# Side-chain replacements in a minibinder against a transposase zinc-finger protein

The target was the transposase IS204/IS1001/IS1096/IS1165 zinc-finger domain-containing protein from Cyanobacteriota.

Target sequence, possibly a single domain: MQPLLTKLLNLPGVEVEDYYDLGDQLILDVEAQTDRATCPRCHQDSHHVHQNHPYLVRDLSISDRTVLLRVNRRQFKCLTFGKPFSEPLNFVGKRRKHTDRFCKAMVQQLIHSDAHNVAMNNGLTDEEVASIVKYIAKKT

Starting minibinder, 74 residues: SELEEEFERVEQEIEKEYEEEVDQLIAEGEAGGMSPEDIQFVLSILRSQLRFDIDEEFQEIEILEEMAEEERAA

The two are predicted to dock like this:
């Protein structure tokens, strides 16, 4: 739908459908490019969308504007067990409020600064920065 | 029961996270010049997100309990 913004965003497997200009914030409506998800219990693919939910996830800023992704996060129905499961996304962890690359950028800033300065410079609380560090540490 | 206590604990944890996010949005939105309409738009997304996060976590807890019962029965 928005091929130039999709290229600019450069998130693998994600297309930008629309955008919303809120002044100092920009919301990008994004969709995953896949039509199926692998059930973590039976390891079979499902193409049966059970339901979907909009989620706001903060990504890296563009020209000093805060970027929020409105993700259409989908649940699929396991064809073997008949139970719903959420599709995994390759750019954001389960229930995380920031993309993985945003989190990695915060950790990179900590190399040359401290948690309080990183929090202030990025509009985060000290608790959020601590949570991001813990999440990135567990990811590896 | 232990399961009901787990549901309540997880629900309260998720609600607390969203309350903090809502408070921050209102404070930063007003300071940054967001219109009341823009603030309401983002708040509506966050409220919907809260409901689904709670539902998703309940679904996961139920699945893990079913798997544990199946292992005990085997």

Every structure and binding effect described here was predicted by computation, not measured.

## Leu46Met + Glu66Ala

Predicted binding was weaker with Leu46Met + Glu66Ala. In the binder's second helix, Leu46 had rested against target Leu56, whereas methionine found no stable partner. Alanine removed the salt bridge from binder Glu66 to target Lys83. Either loss could have outweighed the extra packing gained by binder Phe52. The starting design remained the template, the best design so far and the base for the next variant.

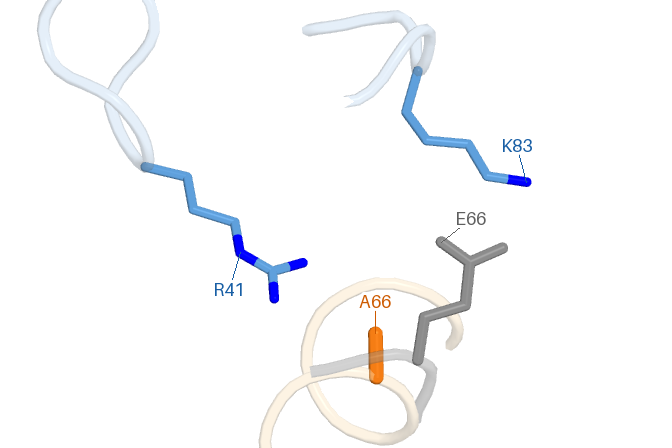
Glu66Ala, with the old side chain in gray, the new one in orange, and target Arg41 and Lys83 in blue. Only one of the repeated predictions is pictured each time, with dashes for its possible hydrogen bonds; a bond that most other predictions lack is treated as absent in the text.

## Phe41Leu + Phe52Val

Phe41Leu + Phe52Val lowered predicted affinity and was dropped. Both replacements removed rings from the second helix. Phe41 had lain against target Tyr20 and Ile27, while leucine only grazed target Arg70. Val52 still reached target His53, but binder Ile45 lost target Leu56. Reduced hydrophobic coverage was a plausible cause.

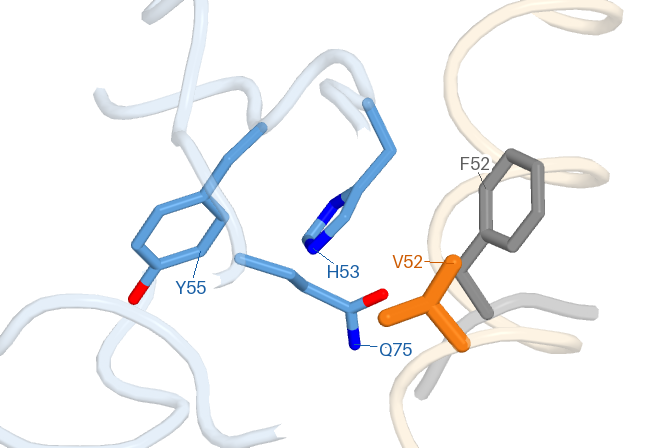
Phe52Val beside target His53, Tyr55 and Gln75.

## Gln49Asn + Glu70Pro

Gln49Asn + Glu70Pro was predicted to boost binding greatly and became the template. Asn49, in the second helix, kept glutamine's hydrogen bond to the backbone of target Leu56 and packed against that residue as well as target Tyr55. Binder Ile45 gained target Pro54 and Tyr55, and binder Ser48 hydrogen-bonded to the Pro54 backbone. The shorter amide may have drawn the helix closer to this target strand. Pro70, in a loop, gave up a salt bridge to target Arg41, and its contribution could not be separated.

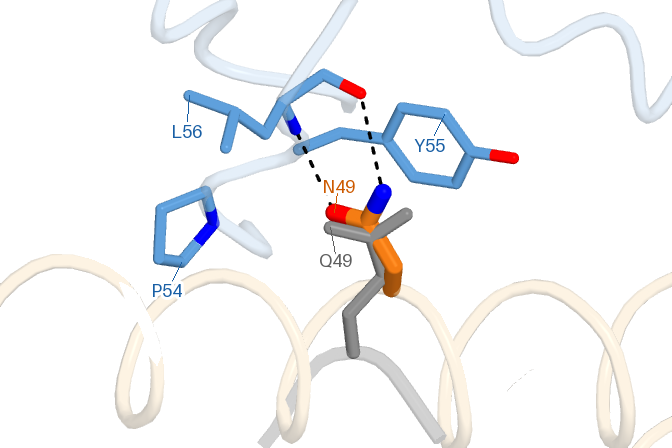
Gln49Asn with target Pro54, Tyr55 and Leu56.

## Gly32Ala + Asn49Arg

With Gly32Ala + Asn49Arg, predicted binding was much weaker, and the template stayed. Gly32, in the first helix, had only brushed target Asp24, whereas Asn49 had bonded to the target backbone. The variant could not be placed reliably on the target, so it offered no contacts to interpret. A long, charged arginine may not have fitted the space used by asparagine.

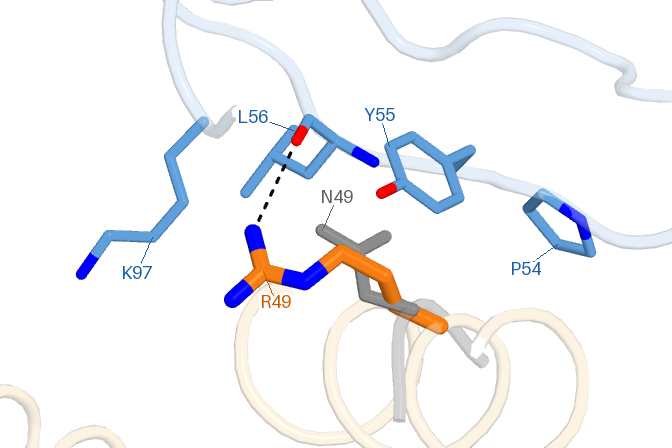
Asn49Arg near target Pro54, Tyr55, Leu56 and Lys97.

## Asn49Leu

Asn49Leu alone gave far lower predicted affinity and was discarded. Again no dependable bound arrangement emerged. Leucine is close to asparagine in size, but its side chain cannot hydrogen-bond to the backbone of target Leu56, which suggested that the polar amide mattered here.

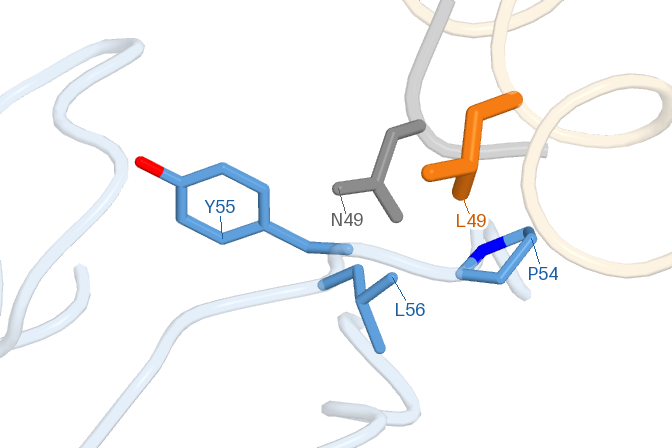
Asn49Leu alongside target Pro54, Tyr55 and Leu56.

## Glu17Leu + Glu66Ile

Glu17Leu + Glu66Ile was predicted to diminish binding sharply and was not kept. In the template, Glu17 of the first helix paired with target Arg95, and Glu66 with target Arg41 and Lys83. Leu17 made no lasting contact, and Ile66 merely skimmed Lys83. Removing acidic partners from two basic patches probably explained the decline.

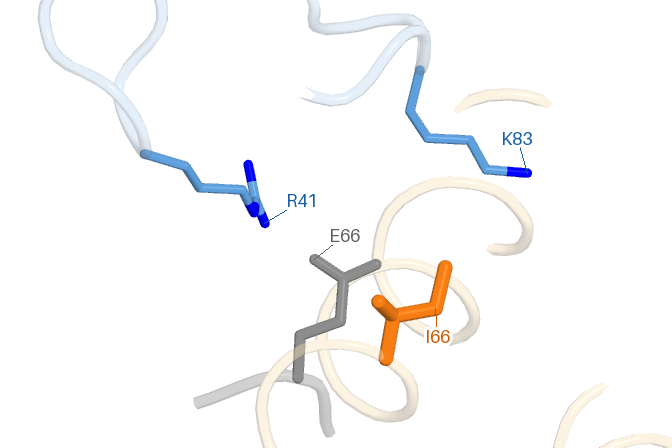
Glu66Ile with target Arg41 and Lys83.

## Phe41Met

Phe41Met left predicted binding about the same, so the template retained phenylalanine. The ring had touched target Tyr20, Ile27 and Arg70, while methionine settled against target Tyr20 and Leu22. A long, flexible nonpolar chain apparently served this patch as well as a ring.

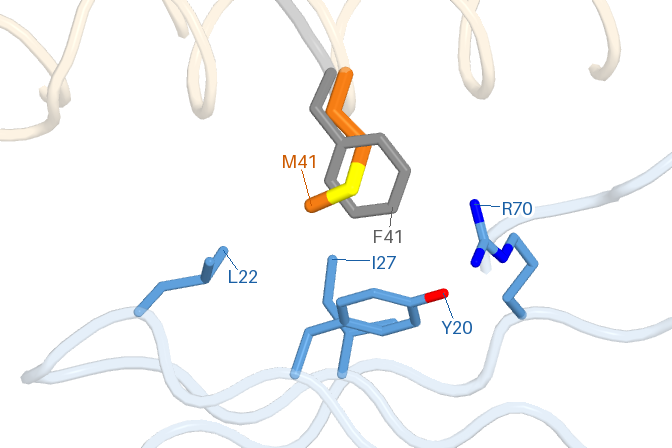
Phe41Met among target Tyr20, Leu22, Ile27 and Arg70.

## Met34Thr + Gln59Arg

Predicted affinity was essentially unchanged by Met34Thr + Gln59Arg, which was not carried forward. In the loop between the binder's helices, Thr34 lost methionine's contact with target Leu22. In the second helix, Gln59 had packed against target Phe85 and hydrogen-bonded to target Ser86, but arginine only grazed target Gln75 and Pro84. A new hydrogen bond from binder Glu56 to Ser86 may have compensated.

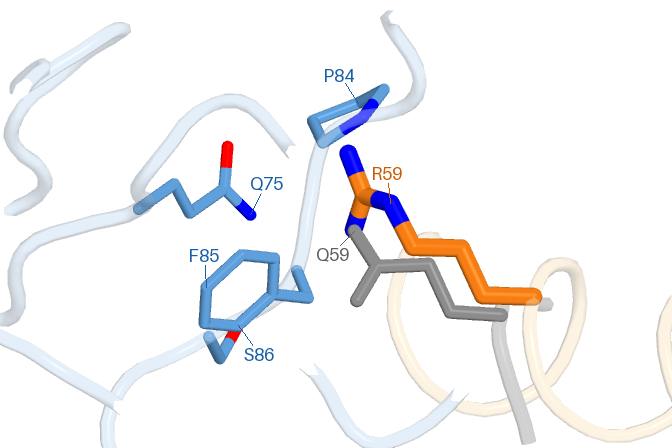
Gln59Arg near target Gln75, Pro84, Phe85 and Ser86.

## Gln24His + Phe41Val + Ile45Tyr + Glu66Arg

The variant Gln24His + Phe41Val + Ile45Tyr + Glu66Arg had much weaker predicted binding and was set aside. His24, in the first helix, traded a hydrogen bond to the backbone of target Gly123 for packing against target Leu124 and Thr125. Val41 lost the ring's contacts. Tyr45 reached target Ile27 and hydrogen-bonded to target Arg70, but left target Pro54 and Tyr55. Arg66 reversed the charge that had paired with target Arg41 and Lys83. Lost packing and lost salt bridges could both have contributed.

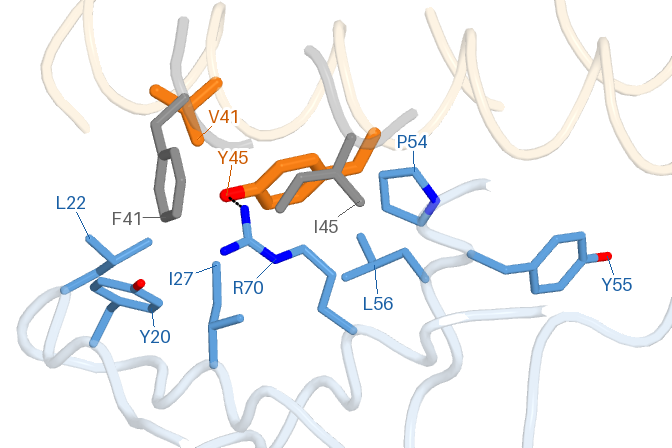
Ile45Tyr and Phe41Val with target Tyr20, Leu22, Ile27, Pro54, Tyr55, Leu56 and Arg70.

## Asn49Met

Predicted affinity was lower with Asn49Met, and the template kept asparagine. Methionine still lay against target Tyr55 and Leu56 and extended to target Lys97, but the backbone hydrogen bond disappeared, as did the contact between binder Leu46 and target Leu56. Nonpolar packing seemed a poor substitute for the amide.

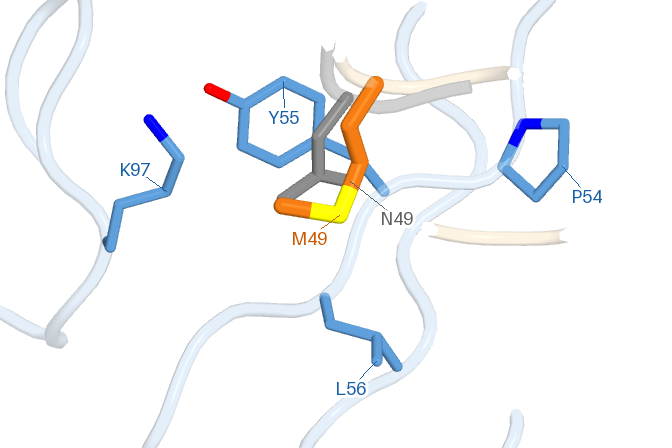
Asn49Met beside target Pro54, Tyr55, Leu56 and Lys97.

## Phe52Asp + Ile63Glu

Phe52Asp + Ile63Glu weakened predicted binding and was rejected. Phe52 had spread across target His53, Tyr55, Arg73 and Ser86. Aspartate kept only His53 and Tyr55, hydrogen-bonding to the histidine. Farther along the helix, Ile63 had rested on target Pro40 and Arg41, while Glu63 scarcely met Arg41. Despite the nearby arginines, packing appeared more useful than added negative charge at one or both sites.

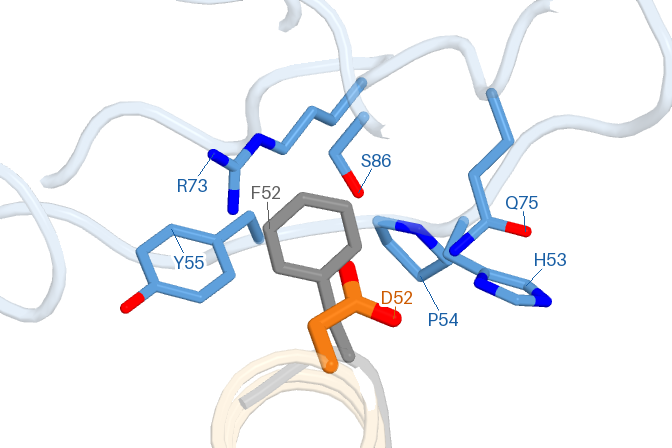
Phe52Asp with target His53, Pro54, Tyr55, Arg73, Gln75 and Ser86.

## Glu56Asp

Predicted binding was stronger with Glu56Asp, which entered the template. In the second helix, glutamate had simply leaned against target Ser86 and Lys94. Aspartate formed a hydrogen bond to the serine and a salt bridge to the lysine, although binder Glu60 stopped packing against that lysine. Removing one methylene probably placed the same charge in a better position.

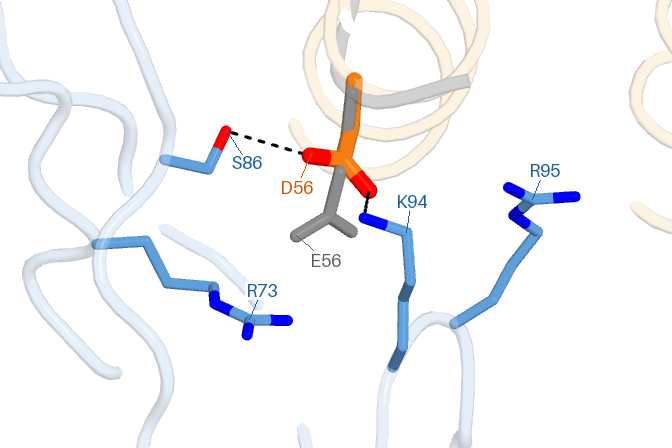
Glu56Asp among target Arg73, Ser86, Lys94 and Arg95.

## Gly32Ala + Asp55Phe

Gly32Ala + Asp55Phe gave higher predicted affinity, and both replacements were carried forward. Ala32, like glycine, hardly touched target Asp24. Asp55, in the second helix, had made only glancing contact with target Gln51, His53 and Gln75, whereas phenylalanine packed against target Pro84 and Phe85. Those nonpolar rings suit an aromatic partner, making this the likelier source of the gain, though it was not isolated. Binder Asp56 also switched its salt bridge from target Lys94 to Arg73, and binder Glu57 took up Lys94.

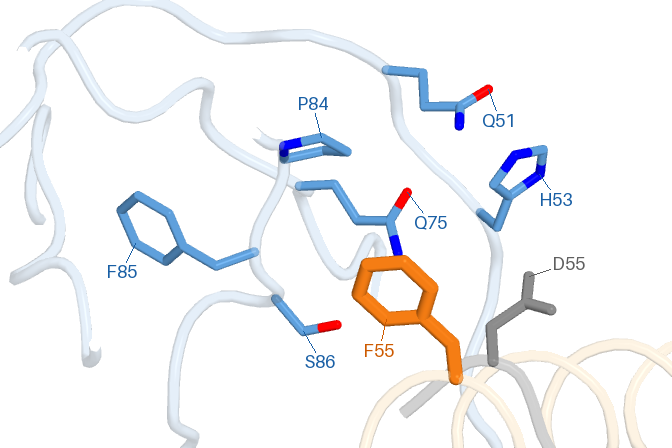
Asp55Phe with target Gln51, His53, Gln75, Pro84, Phe85 and Ser86.

## Glu37Gly

Glu37Gly made no appreciable difference to predicted binding and was not adopted. Neither residue at this early position in the second helix held a steady contact with the target, consistent with the neutral result.

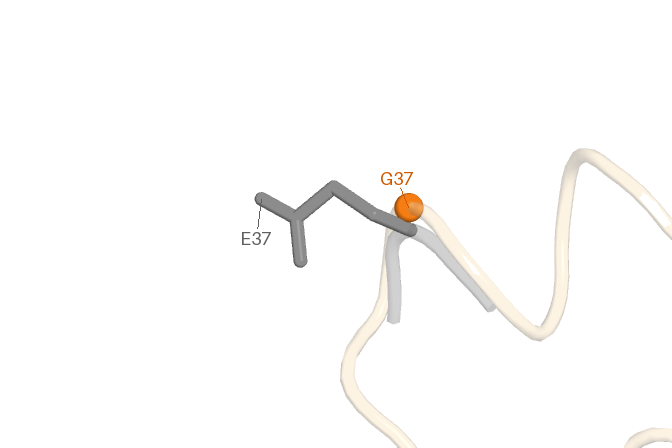
Glu37Gly, with no target residue near enough to draw.

## Ile45Val

Predicted affinity stayed about level with Ile45Val, leaving the template unchanged. Valine preserved isoleucine's contacts with target Leu56 and Arg70 and added target Pro54. Either branched nonpolar side chain seemed adequate for this surface.

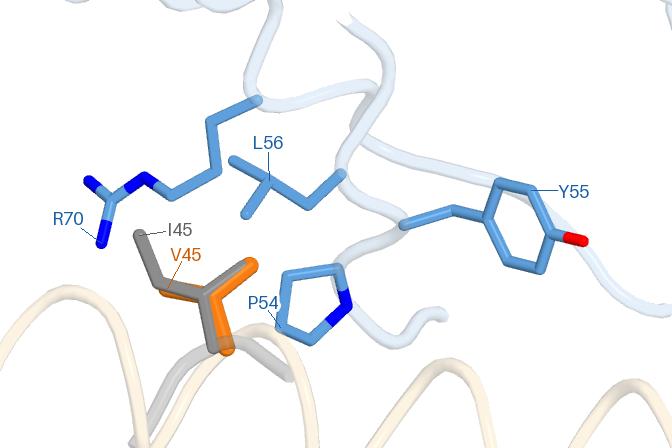
Ile45Val beside target Pro54, Tyr55, Leu56 and Arg70.

## Phe41Val + Val42Tyr + Gln59Phe + Ile63Asp

Phe41Val + Val42Tyr + Gln59Phe + Ile63Asp was predicted to diminish binding greatly and was dropped. Val41 again lost target Tyr20, Ile27 and Arg70. Its neighbor Tyr42 kept valine's contact with target Leu68, adding target Leu22, Ile27 and a hydrogen bond to Gln25. Phe59 moved to target Pro40, giving up target Phe85 and a hydrogen bond to the Pro84 backbone. Asp63 exchanged packing against target Pro40 and Arg41 for a salt bridge to Arg41. The new contacts apparently did not repay the losses, though no single replacement could be blamed.

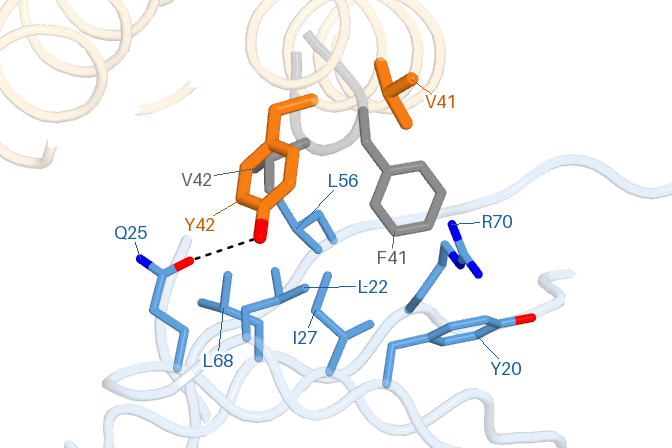
Val42Tyr and Phe41Val with target Tyr20, Leu22, Gln25, Ile27, Leu56, Leu68 and Arg70.

## Phe41Met + Val42Leu + Ser44Asp + Ile45Val

With Phe41Met + Val42Leu + Ser44Asp + Ile45Val, predicted binding was stronger, and the variant became the template. Met41 retained only target Ile27 from the ring's contacts. Leu42 reached target Leu56 as well as Leu68, and Val45 added target Pro54 and Tyr55 to Leu56 and Arg70. Binder position 44 had no stable partner before or after. Phe41Met and Ile45Val had each been neutral alone, so the gain may have come from leucine's longer reach or from joint repacking, with a role for Asp44 not excluded.

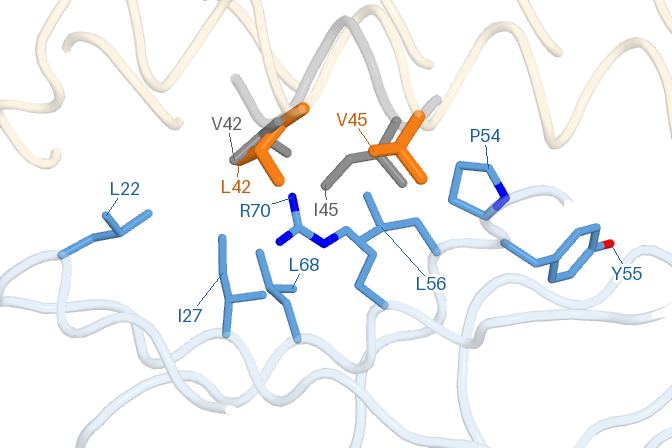
Ile45Val and Val42Leu with target Leu22, Ile27, Pro54, Tyr55, Leu56, Leu68 and Arg70.

## The final design and what the target favored

This last template was the best overall, with much higher predicted affinity than the start and a confidently modelled interface. It carried Gly32Ala + Phe41Met + Val42Leu + Ser44Asp + Ile45Val + Gln49Asn + Asp55Phe + Glu56Asp + Glu70Pro.

Final sequence: SELEEEFERVEQEIEKEYEEEVDQLIAEGEAAGMSPEDIQMLLDVLRSNLRFDIFDEFQEIEILEEMAEPERAA

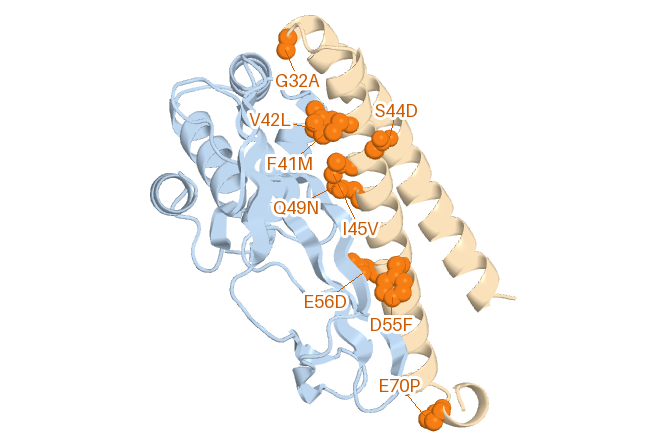
The final complex, with the target in pale blue, the binder in pale orange, and side chains that differ from the start as orange spheres.

The predictions favored a second helix lying along the target strand from His53 to Leu56, anchored by a short amide, Asn49, bonded to the target backbone. On one side they favored nonpolar binder residues: methionine or phenylalanine at 41, leucine at 42 and 46, and valine or isoleucine at 45, together covering target Ile27, Leu56 and Leu68. On the other they favored aromatic rings at 52 and 55, facing target His53 and Tyr55 and target Pro84 and Phe85 respectively, with binder Ile63 against target Pro40 and Arg41.

Acidic side chains suited the target's basic patches in the models. Aspartate was preferred to glutamate at binder position 56, by target Arg73 and Ser86. Binder glutamates at 13, 17, 21, 57 and 60 met target Lys94, Arg95 and Lys97, and those at 62 and 66 met target Arg41.

The clearest thing the predictions disfavored was a nonpolar replacement for binder Asn49. Less certainly, because these came only in combinations, they also disfavored arginine at 49, valine or leucine at 41, tyrosine at 42 or 45, loss of the ring at 52, an acid at 63, and removal of the negative charge at 17 or 66.